The binder, an antibody Fv, covers a charged patch of the phosphocarrier protein HPr from Spirochaetaceae, where a helix ends in a loop beside several strands and a second, acidic loop.

Target: MIEETVQVVTEEGLHTRPANQFVKLAKGFDSLITITKGEKTATGTSLLKIMKLGVVQGDTVTLAVNGEDEQQAMEAVRALLLGTGQGGEGTMGETS

Starting binder: VH: QVQLVQSGAEVKKPGASVKVSCKAFGYTFTQGKTHWVRQAPGQGLEWVGWIDLEDGETNYAQKFQGRVTMTRDTSISTAYMELSRLRSDDTAVYYCARPDPSDHGRIIWGQGTMVTVSS VL: DIQMTQSPSSVSASVGDRVTIACRASESVGKRLNWYQQRPGKAPQLLIYAADNLGSGVPSRFSGSGSGTDFTLTINSLQPEDFATYYCQQKGGFPMTFGGGTKLEIK

The two are predicted to dock like this:
């Protein structure tokens, strides 16, 4: 299991479009992905729960990833939140 | 402790459909994906697709798109794969497989279901 | 589709030998590559995940290495229970694909 704290850099935070991108990315991995803001936690595959977190630019969130591909999954979701990823650059999963 | 048990062998004619079941025992059914993999006699492994057990979303290899349907019934902890318009080259053992959500170094496999398509 | 080429297709070896099996992808898959062992009449079993991590309960005589397109499974000090067929699988591209397999036989 990998756990990391990430400050969200994207201007839209995790609202509708970035939240949908996050869910699509998360489904491309066999790891369980969760994202926590404060006391609220969402599974990375639940669009509704992610949107209910209310994540905006500058918020600090905790990513937890556990599974066979947890390193690759953490790298991808971290990059999305930091605005440096394009949906798994260098990986040809179903997320692109 | 965690097991996947598949339905029994099937013999089908070309043009028919088959539905294979995969019942989970001993853990939370709704986390993660169930993958389906087949193996023709004397041949290698071929990935068919997956179903997300939480929301039922599916993803199929293009080769099977339009012929395969994966579903699940969370009330009985069972995933299904249905393959339609069967032909002789669909003869294979069909496996379900699930990454273990509590142990990322382990994949749980069903015992396999032989599907024979012959006239 | 990403083609996975395994070599050799079969290998004959003795107990105690060191065996290497290669797997080459037609495109980079990063480290998203698994190795499986399959005994006759049985489902495959995970040996190595993410290129170089030992599966749960897998003996330390097994190891994996590689990244990108070239991957290796190594068995140090071969044991009688290791005679089986070995498959690589890439999970980096769509669809997921397997190598053609390597049958390991007793000499």
């Amino acid at each position: 299991m990998i756990e990391e704290t990430v400050q969200v850099v994207t201007e839209e935070g995790l609202h509708t479009r970035p939240a949908n991108q996050f869910v699509k990315l998360a489904k491309g991995f066999d790891s369980l992905i969760t994202i926590t803001k404060g006391e609220k936690t969402a599974t990375g595959t639940s669009l509704l729960k992610i949107m209910k977190l209310g994540v905006v630019q500058g918020d600090t969130v905790t990513l937890a990833v556990n599974g066979e591909d947890e390193q690759q999954a953490m790298e991808a979701v971290r990059a999305l939140l930091l605005g440096t990823g394009q949906g798994g650059e260098g990986t040809m999963g179903e997320t692109s | 402790q965690v097991q996947l048990v598949q339905s029994g062998a099937e013999v089908k004619k070309p043009g028919a459909s088959v539905k294979v079941s995969c019942k989970a025992f001993g853990y939370t059914f709704t986390q993660g994906k169930t993958h389906w993999v087949r193996q023709a006699p004397g041949q290698g492994l071929e990935w068919v697709g997956w179903i997300d057990l939480e929301d039922g979303e599916t993803n199929y290899a293009q080769k099977f798109q339009g012929r395969v349907t994966m579903t699940r019934d969370t009330s009985i902890s069972t995933a299904y794969m249905e393959l339609s318009r069967l032909r002789s080259d669909d003869t294979a053992v069909y496996y379900c497989a699930r990454p273990d959500p509590s142990d990322h170094g382990r994949i749980i496999w069903g015992q396999g279901t032989m599907v024979t398509v012959s006239s | 589709d990403i083609q996975m080429t395994q070599s050799p297709s079969s290998v004959s070896a003795s107990v105690g030998d060191r065996v290497t099996i290669a797997c080459r992808a037609s495109e980079s898959v990063g480290k998203r590559l698994n190795w499986y062992q399959q005994r006759p009449g049985k489902a495959p079993q995970l040996l190595i995940y993410a290129a170089d991590n030992l599966g749960s309960g897998v003996p330390s005589r097994f190891s994996g290495s590689g990244s990108g397109t070239d991957f290796t499974l190594t068995i140090n000090s071969l044991q009688p229970e290791d005679f089986a067929t070995y498959y690589c699988q890439q999970k980096g591209g769509f669809p997921m694909t397997f190598g053609g397999g390597t049958k390991l036989e007793i000499k």

All structures here are predicted, and every verdict on binding is computed from their interfaces rather than measured. HC and LC mark the binder's heavy and light chains, and residues without a chain label are the target's. Numbering is sequential along each chain.

At the start, HC Asp52, HC Asp55 and HC Glu57 surround Lys27, while LC Lys91 pairs with Asp30 and Glu68. Each candidate is built from and compared with the template, the best design so far.

## Candidate 1

HC Glu54 hydrogen-bonds to Thr45, and HC Pro99 rests against Asp30. What do HC E54T and HC P99N do?

Predicted binding is about the same, and the template stays. HC Thr54 meets Thr43, while HC Asn99 only grazes Asp30 and Glu68. The binder shifts, losing bonds from HC Lys33 and HC Asp52, and the contacts do not explain why this costs so little.

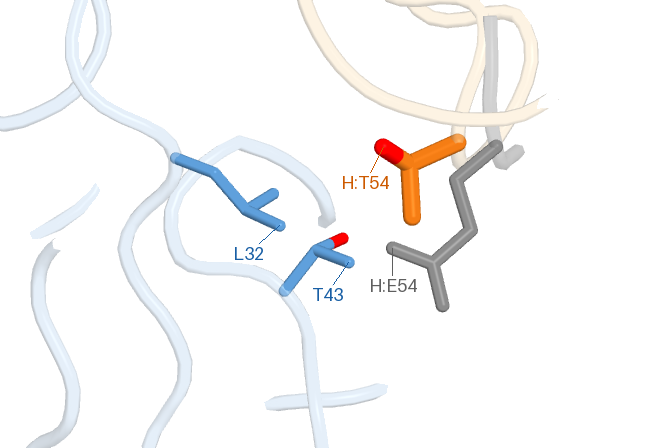
HC E54T near Leu32 and Thr43, with the old binder laid onto the new pose, the old side chain gray, the new one orange and target residues blue. Only one of the repeated predictions is pictured each time, with dashes for its possible hydrogen bonds; only those that persist from model to model count as bonds in the text.

## Candidate 2

HC Lys33 bonds to the backbone of Lys27 and Phe29 and pairs with Asp30, while HC His104 touches Gly67. How do HC K33L and HC H104Y fare?

This candidate is a far poorer predicted binder, with no reliable placement on the target. Leucine cannot make lysine's polar bonds, a plausible cause, though the tyrosine may contribute.

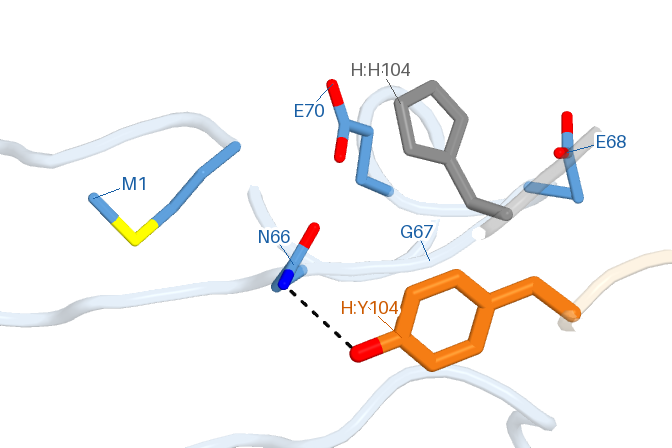
HC H104Y near Asn66, Gly67 and Glu68.

## Candidate 3

What if HC K33Y replaces that same lysine, while HC E54S changes the partner of Thr45?

Predicted binding is far weaker, and the modelled complex is too uncertain to show contacts. A helix end exposes backbone carbonyls that suit a positive charge, so losing the lysine is again a reasonable suspect.

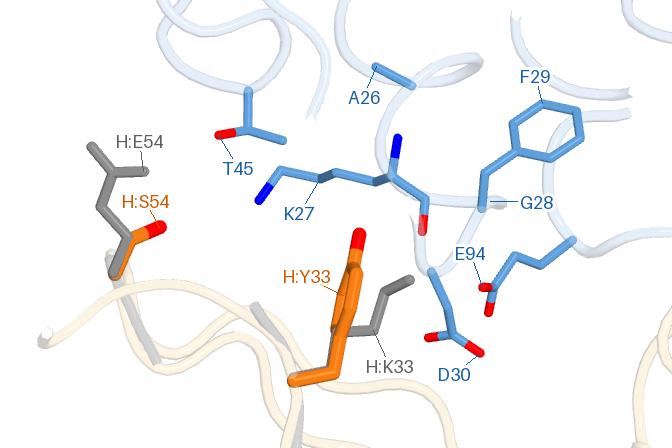
HC K33Y and HC E54S laid onto the template's pose, near Lys27, Phe29, Asp30 and Thr45.

## Candidate 4

HC Trp50 brushes Lys27 and Glu94, and LC Lys91 forms salt bridges with Asp30 and Glu68. What follows from HC W50Y with LC K91R?

The pair is predicted to destabilize the complex greatly, leaving no trustworthy arrangement. Arginine keeps the charge, but its broader tip may fit poorly between the acids. The smaller aromatic ring could also be responsible.

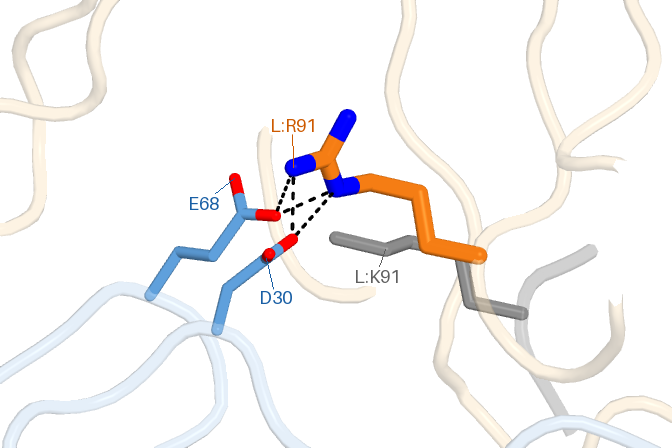
LC K91R beside Asp30 and Glu68.

## Candidate 5

HC Lys33 and HC Pro99 both contact Asp30. How does HC K33Y behave alongside HC P99V?

The candidate is expected to be a far weaker binder, and its position is unresolved. Replacing HC Lys33 has now gone badly with different companion mutations, which implicates the lysine without isolating it.

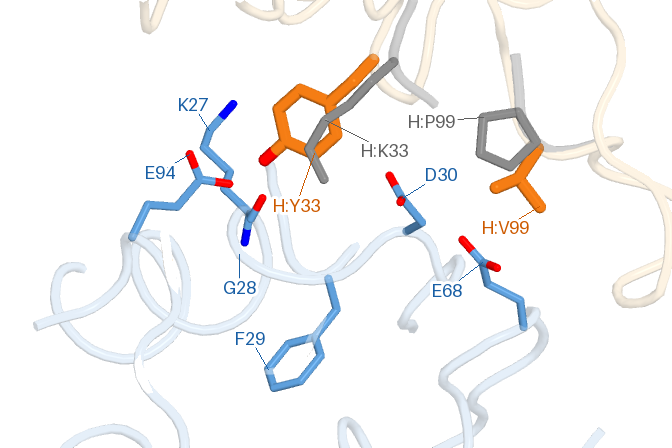
HC K33Y and HC P99V laid onto the template's pose, near Lys27, Asp30 and Glu68.

## Candidate 6

HC His104 lies against Gly67, and LC Met96 makes no lasting target contact. What comes of HC H104I with LC M96R?

Predicted binding is stronger, and this becomes the template. HC Ile104 still covers Gly67, and LC Arg96 hydrogen-bonds to the Gly28 backbone. The binder shifts, bringing LC Lys91 against Glu68 and breaking the salt bridge between HC Lys33 and Asp30. Another positive donor at the helix end probably helps, although either mutation could account for the gain.

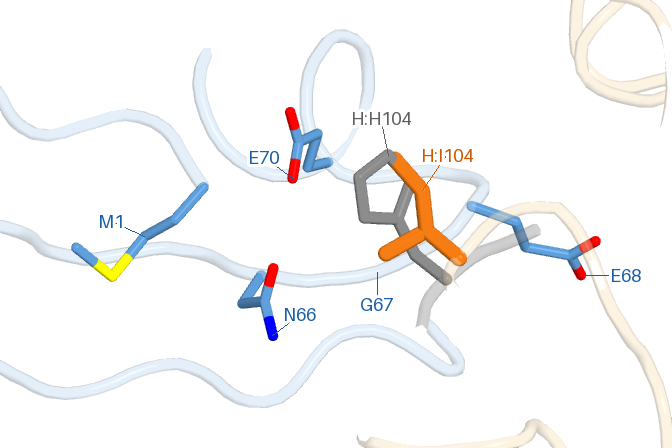
HC H104I near Asn66, Gly67 and Glu68.

## Candidate 7

HC Asp52 forms a salt bridge with Lys27. What is the effect of HC D52G?

It is predicted to destabilize the complex. Glycine makes no lasting contact, and although HC Lys33 pairs with Asp30 again, thinning the acidic cluster around Lys27 appears to cost more.

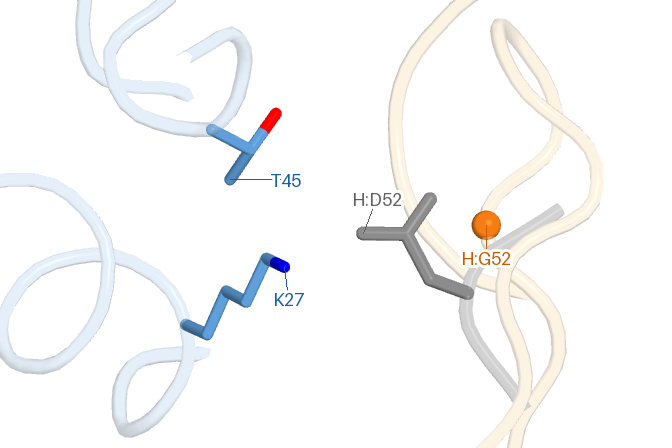
HC D52G near Lys27 and Thr45.

## Candidate 8

LC Ala50 sits just within reach of Glu68 and Gln72. How does LC A50H fare?

The result is a far poorer predicted binder, with no dependable structure for the complex. This mutation acts alone, and the likeliest reading is that a ring crowds the acidic loop where a methyl group fits.

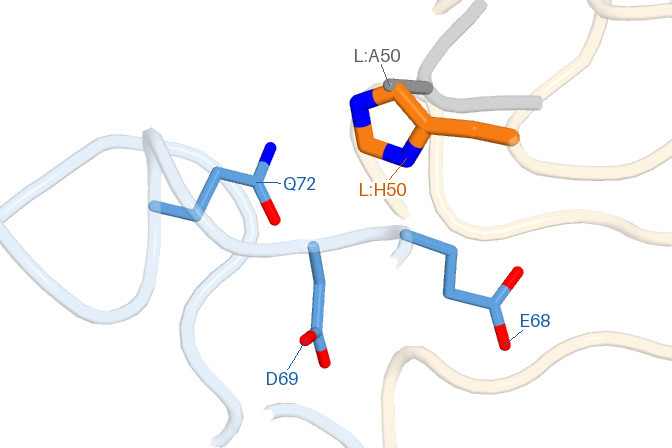
LC A50H near Glu68, Asp69 and Gln72.

## Candidate 9

HC Thr34 has no regular partner on the target. Does HC T34M change anything?

Predicted binding is essentially unchanged, so the template stays. Methionine finds no partner either, probably because this position faces away from the target. HC Trp50 loses its packing against Lys27 at no evident cost.

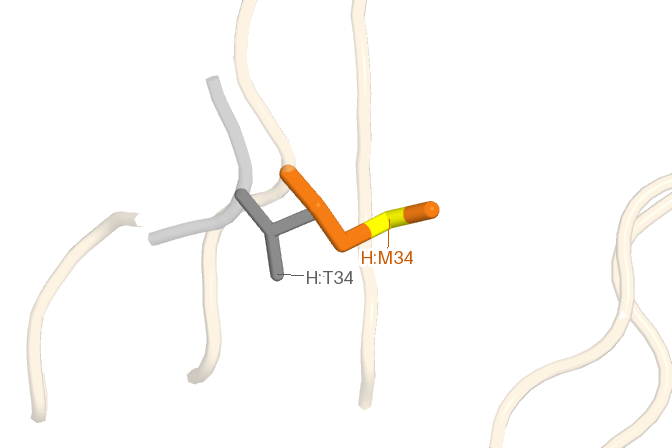
HC T34M, with no target residue near enough to draw.

## Candidate 10

In the current template, LC Phe94 lies over Gly28. What does adding a hydroxyl through LC F94Y do?

This candidate is expected to be a weaker binder. Tyrosine stays over Gly28, bonds to its backbone and reaches Glu94, but HC Lys33 and HC Trp50 stop packing against Lys27. Those losses may outweigh the new bond.

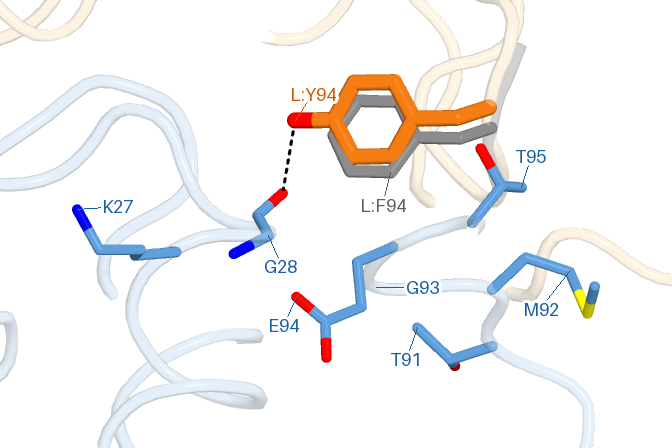
LC F94Y near Lys27, Gly28 and Glu94.

## Candidate 11

LC Gly92 shares a backbone hydrogen bond with target Gly93, and LC Arg96 bonds to Gly28. What happens with LC G92L and LC R96I?

Together they are predicted to destabilize the complex. Both bonds disappear: leucine only skims Thr91, and isoleucine has no lasting partner. HC Trp50 also eases off Lys27. Any of these losses could explain the result.

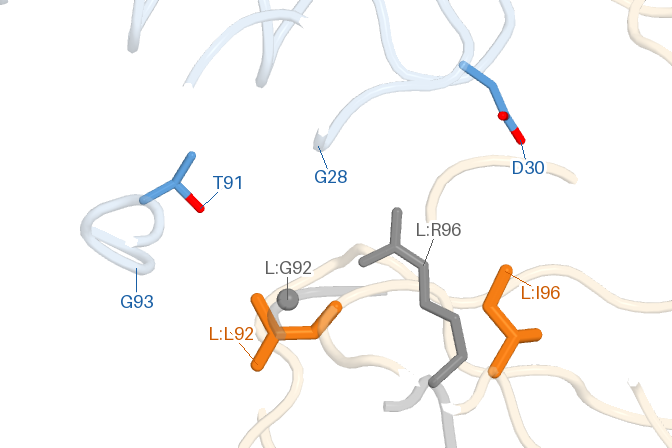
LC G92L and LC R96I near target Gly28, Thr91 and Gly93.

## Candidate 12

HC Glu57 lies against Lys27 in a salt bridge, while LC Gly93 has no persistent contact. How do HC E57D and LC G93M fare?

They give a better predicted binder, and both enter the template. The shorter acid keeps the same contacts with Lys27, and methionine lightly touches Gly90 and Met92 in the target's tail. These small differences do not clearly explain the gain.

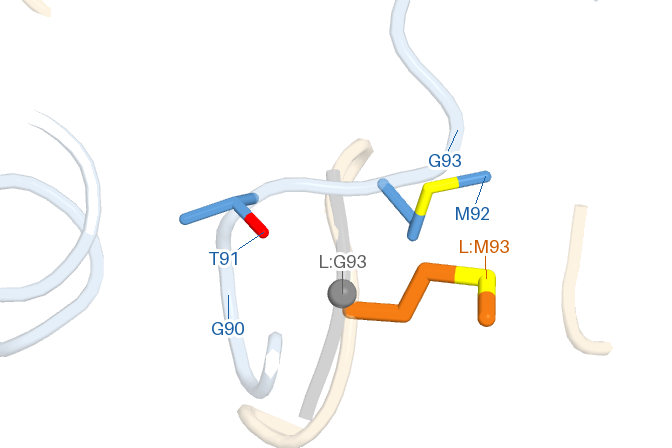
LC G93M near target Gly90, Thr91 and Met92.

## Candidate 13

LC Phe94 still covers Gly28. What if LC F94L exchanges its ring for a branched side chain?

Predicted binding is weaker. Leucine holds no lasting contact, suggesting that it takes a long, flat ring to reach the backbone that glycine leaves exposed.

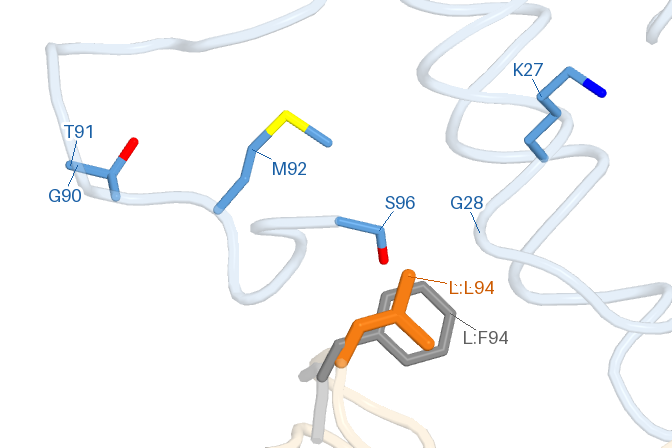
LC F94L near Lys27, Gly28 and Met92.

## Candidate 14

HC Glu54 now only grazes Thr43, Thr45 and Lys49, while LC Arg96 bonds to Gly28. What do HC E54Q and LC R96G bring?

A far weaker binder is expected. Glutamine hydrogen-bonds to Thr43, but glycine loses the bond to Gly28, and LC Phe94 comes off that residue too. As in candidate 11, removing the arginine is a likely cause, though never tested alone.

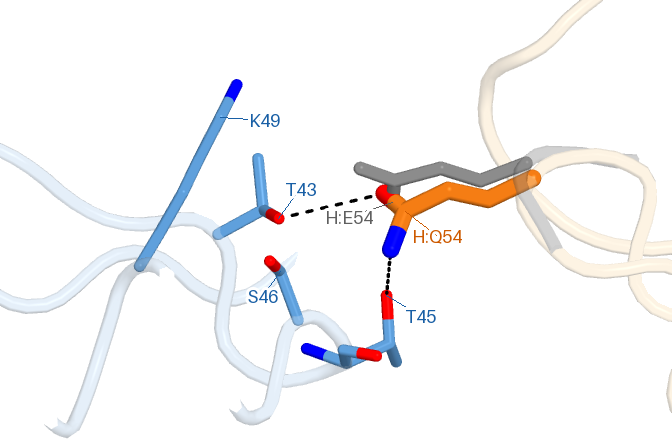
HC E54Q near Thr43, Thr45 and Lys49.

## Candidate 15

HC Pro101 hydrogen-bonds to Asn66 through its backbone. What does HC P101F do?

It is predicted to stabilize the complex greatly and joins the template. Phenylalanine keeps the backbone bond and settles against Ser31 and Leu32, while HC His35 closes onto Asp30. Burying the nonpolar side chain of Leu32 probably supplies much of the gain.

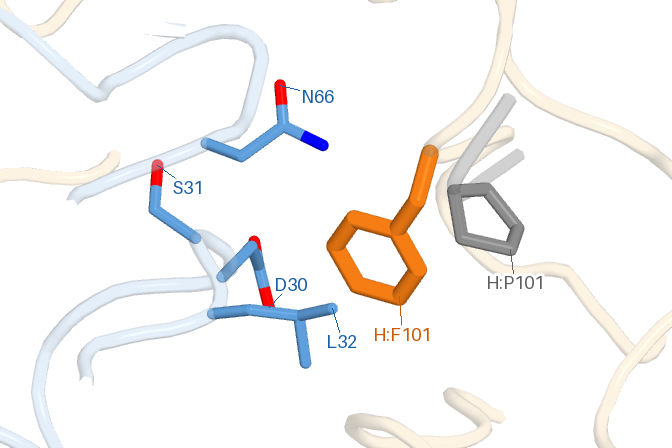
HC P101F near Ser31, Leu32 and Asn66.

## Candidate 16

HC Phe101 covers Ser31 and Leu32, and HC Ile104 touches Gly67. What follows from HC F101Y with HC I104P?

Predicted binding is far weaker. Both positions keep their contacts, but packing is lost between HC His35 and Asp30 and between HC Asp57 and Lys27. Proline may strain the binder's loop, or the added hydroxyl may be awkward to bury.

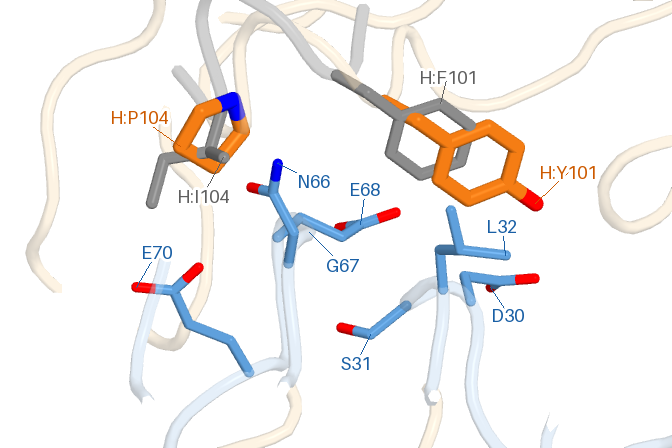
HC F101Y and HC I104P near Ser31, Leu32, Asn66 and Gly67.

## Candidate 17

What if HC F101Y, at Ser31 and Leu32, comes instead with LC F94Y, at the ring covering Gly28?

Predicted binding holds about level, and the template stays. Both tyrosines keep the earlier contacts, with HC Tyr101 adding a bond to the Asp30 backbone and LC Tyr94 to the Lys27 backbone. This points toward proline as the trouble in candidate 16, although the two mutations here may offset each other.

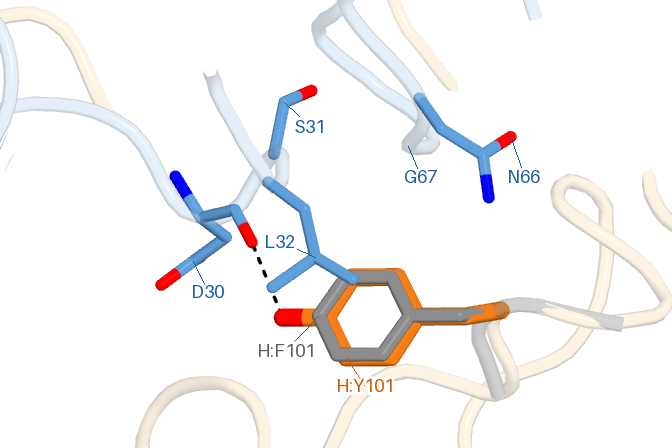
HC F101Y near Asp30, Ser31, Leu32 and Asn66.

## What this target wants

The best design is candidate 15, a far better predicted binder than the start. It carries HC E57D, HC P101F, HC H104I, LC G93M and LC M96R.

Final binder: VH: QVQLVQSGAEVKKPGASVKVSCKAFGYTFTQGKTHWVRQAPGQGLEWVGWIDLEDGDTNYAQKFQGRVTMTRDTSISTAYMELSRLRSDDTAVYYCARPDFSDIGRIIWGQGTMVTVSS VL: DIQMTQSPSSVSASVGDRVTIACRASESVGKRLNWYQQRPGKAPQLLIYAADNLGSGVPSRFSGSGSGTDFTLTINSLQPEDFATYYCQQKGMFPRTFGGGTKLEIK

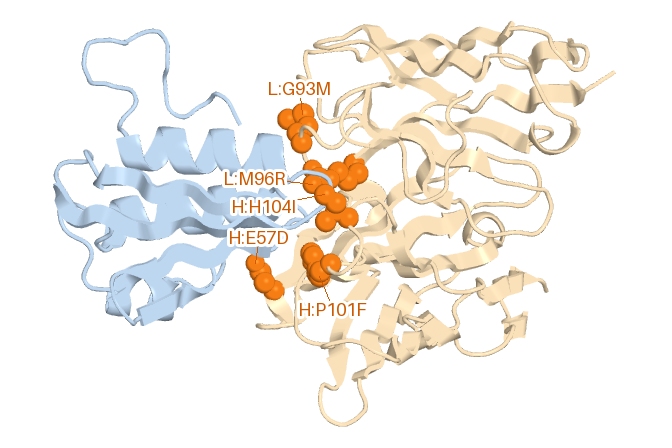
The final complex, with the target pale blue, the binder pale orange and side chains that differ from the start as orange spheres.

The predictions favor matched charges: acids at HC 52, 55 and 57 around Lys27, and lysine at LC 91 between Asp30 and Glu68. At the helix end they favor positive donors, HC Lys33 and LC Arg96, bonding to the backbone from Lys27 to Phe29. The evidence for these basic residues comes from paired mutations.

Around this polar core they favor aromatic rings, most clearly phenylalanine at HC 101 against Ser31 and Leu32 and at LC 94 over Gly28. Isoleucine at HC 104 sits well on Gly67, and LC 50 seems best kept small.

For predicted binding, avoid removing the core charges, placing histidine at LC 50 or leucine at LC 94, and probably placing proline at HC 104. Extra polar bonds are no guarantee: tyrosines add them without a predicted gain, and the salt bridge from HC Lys33 to Asp30 returns in several poorer predicted binders.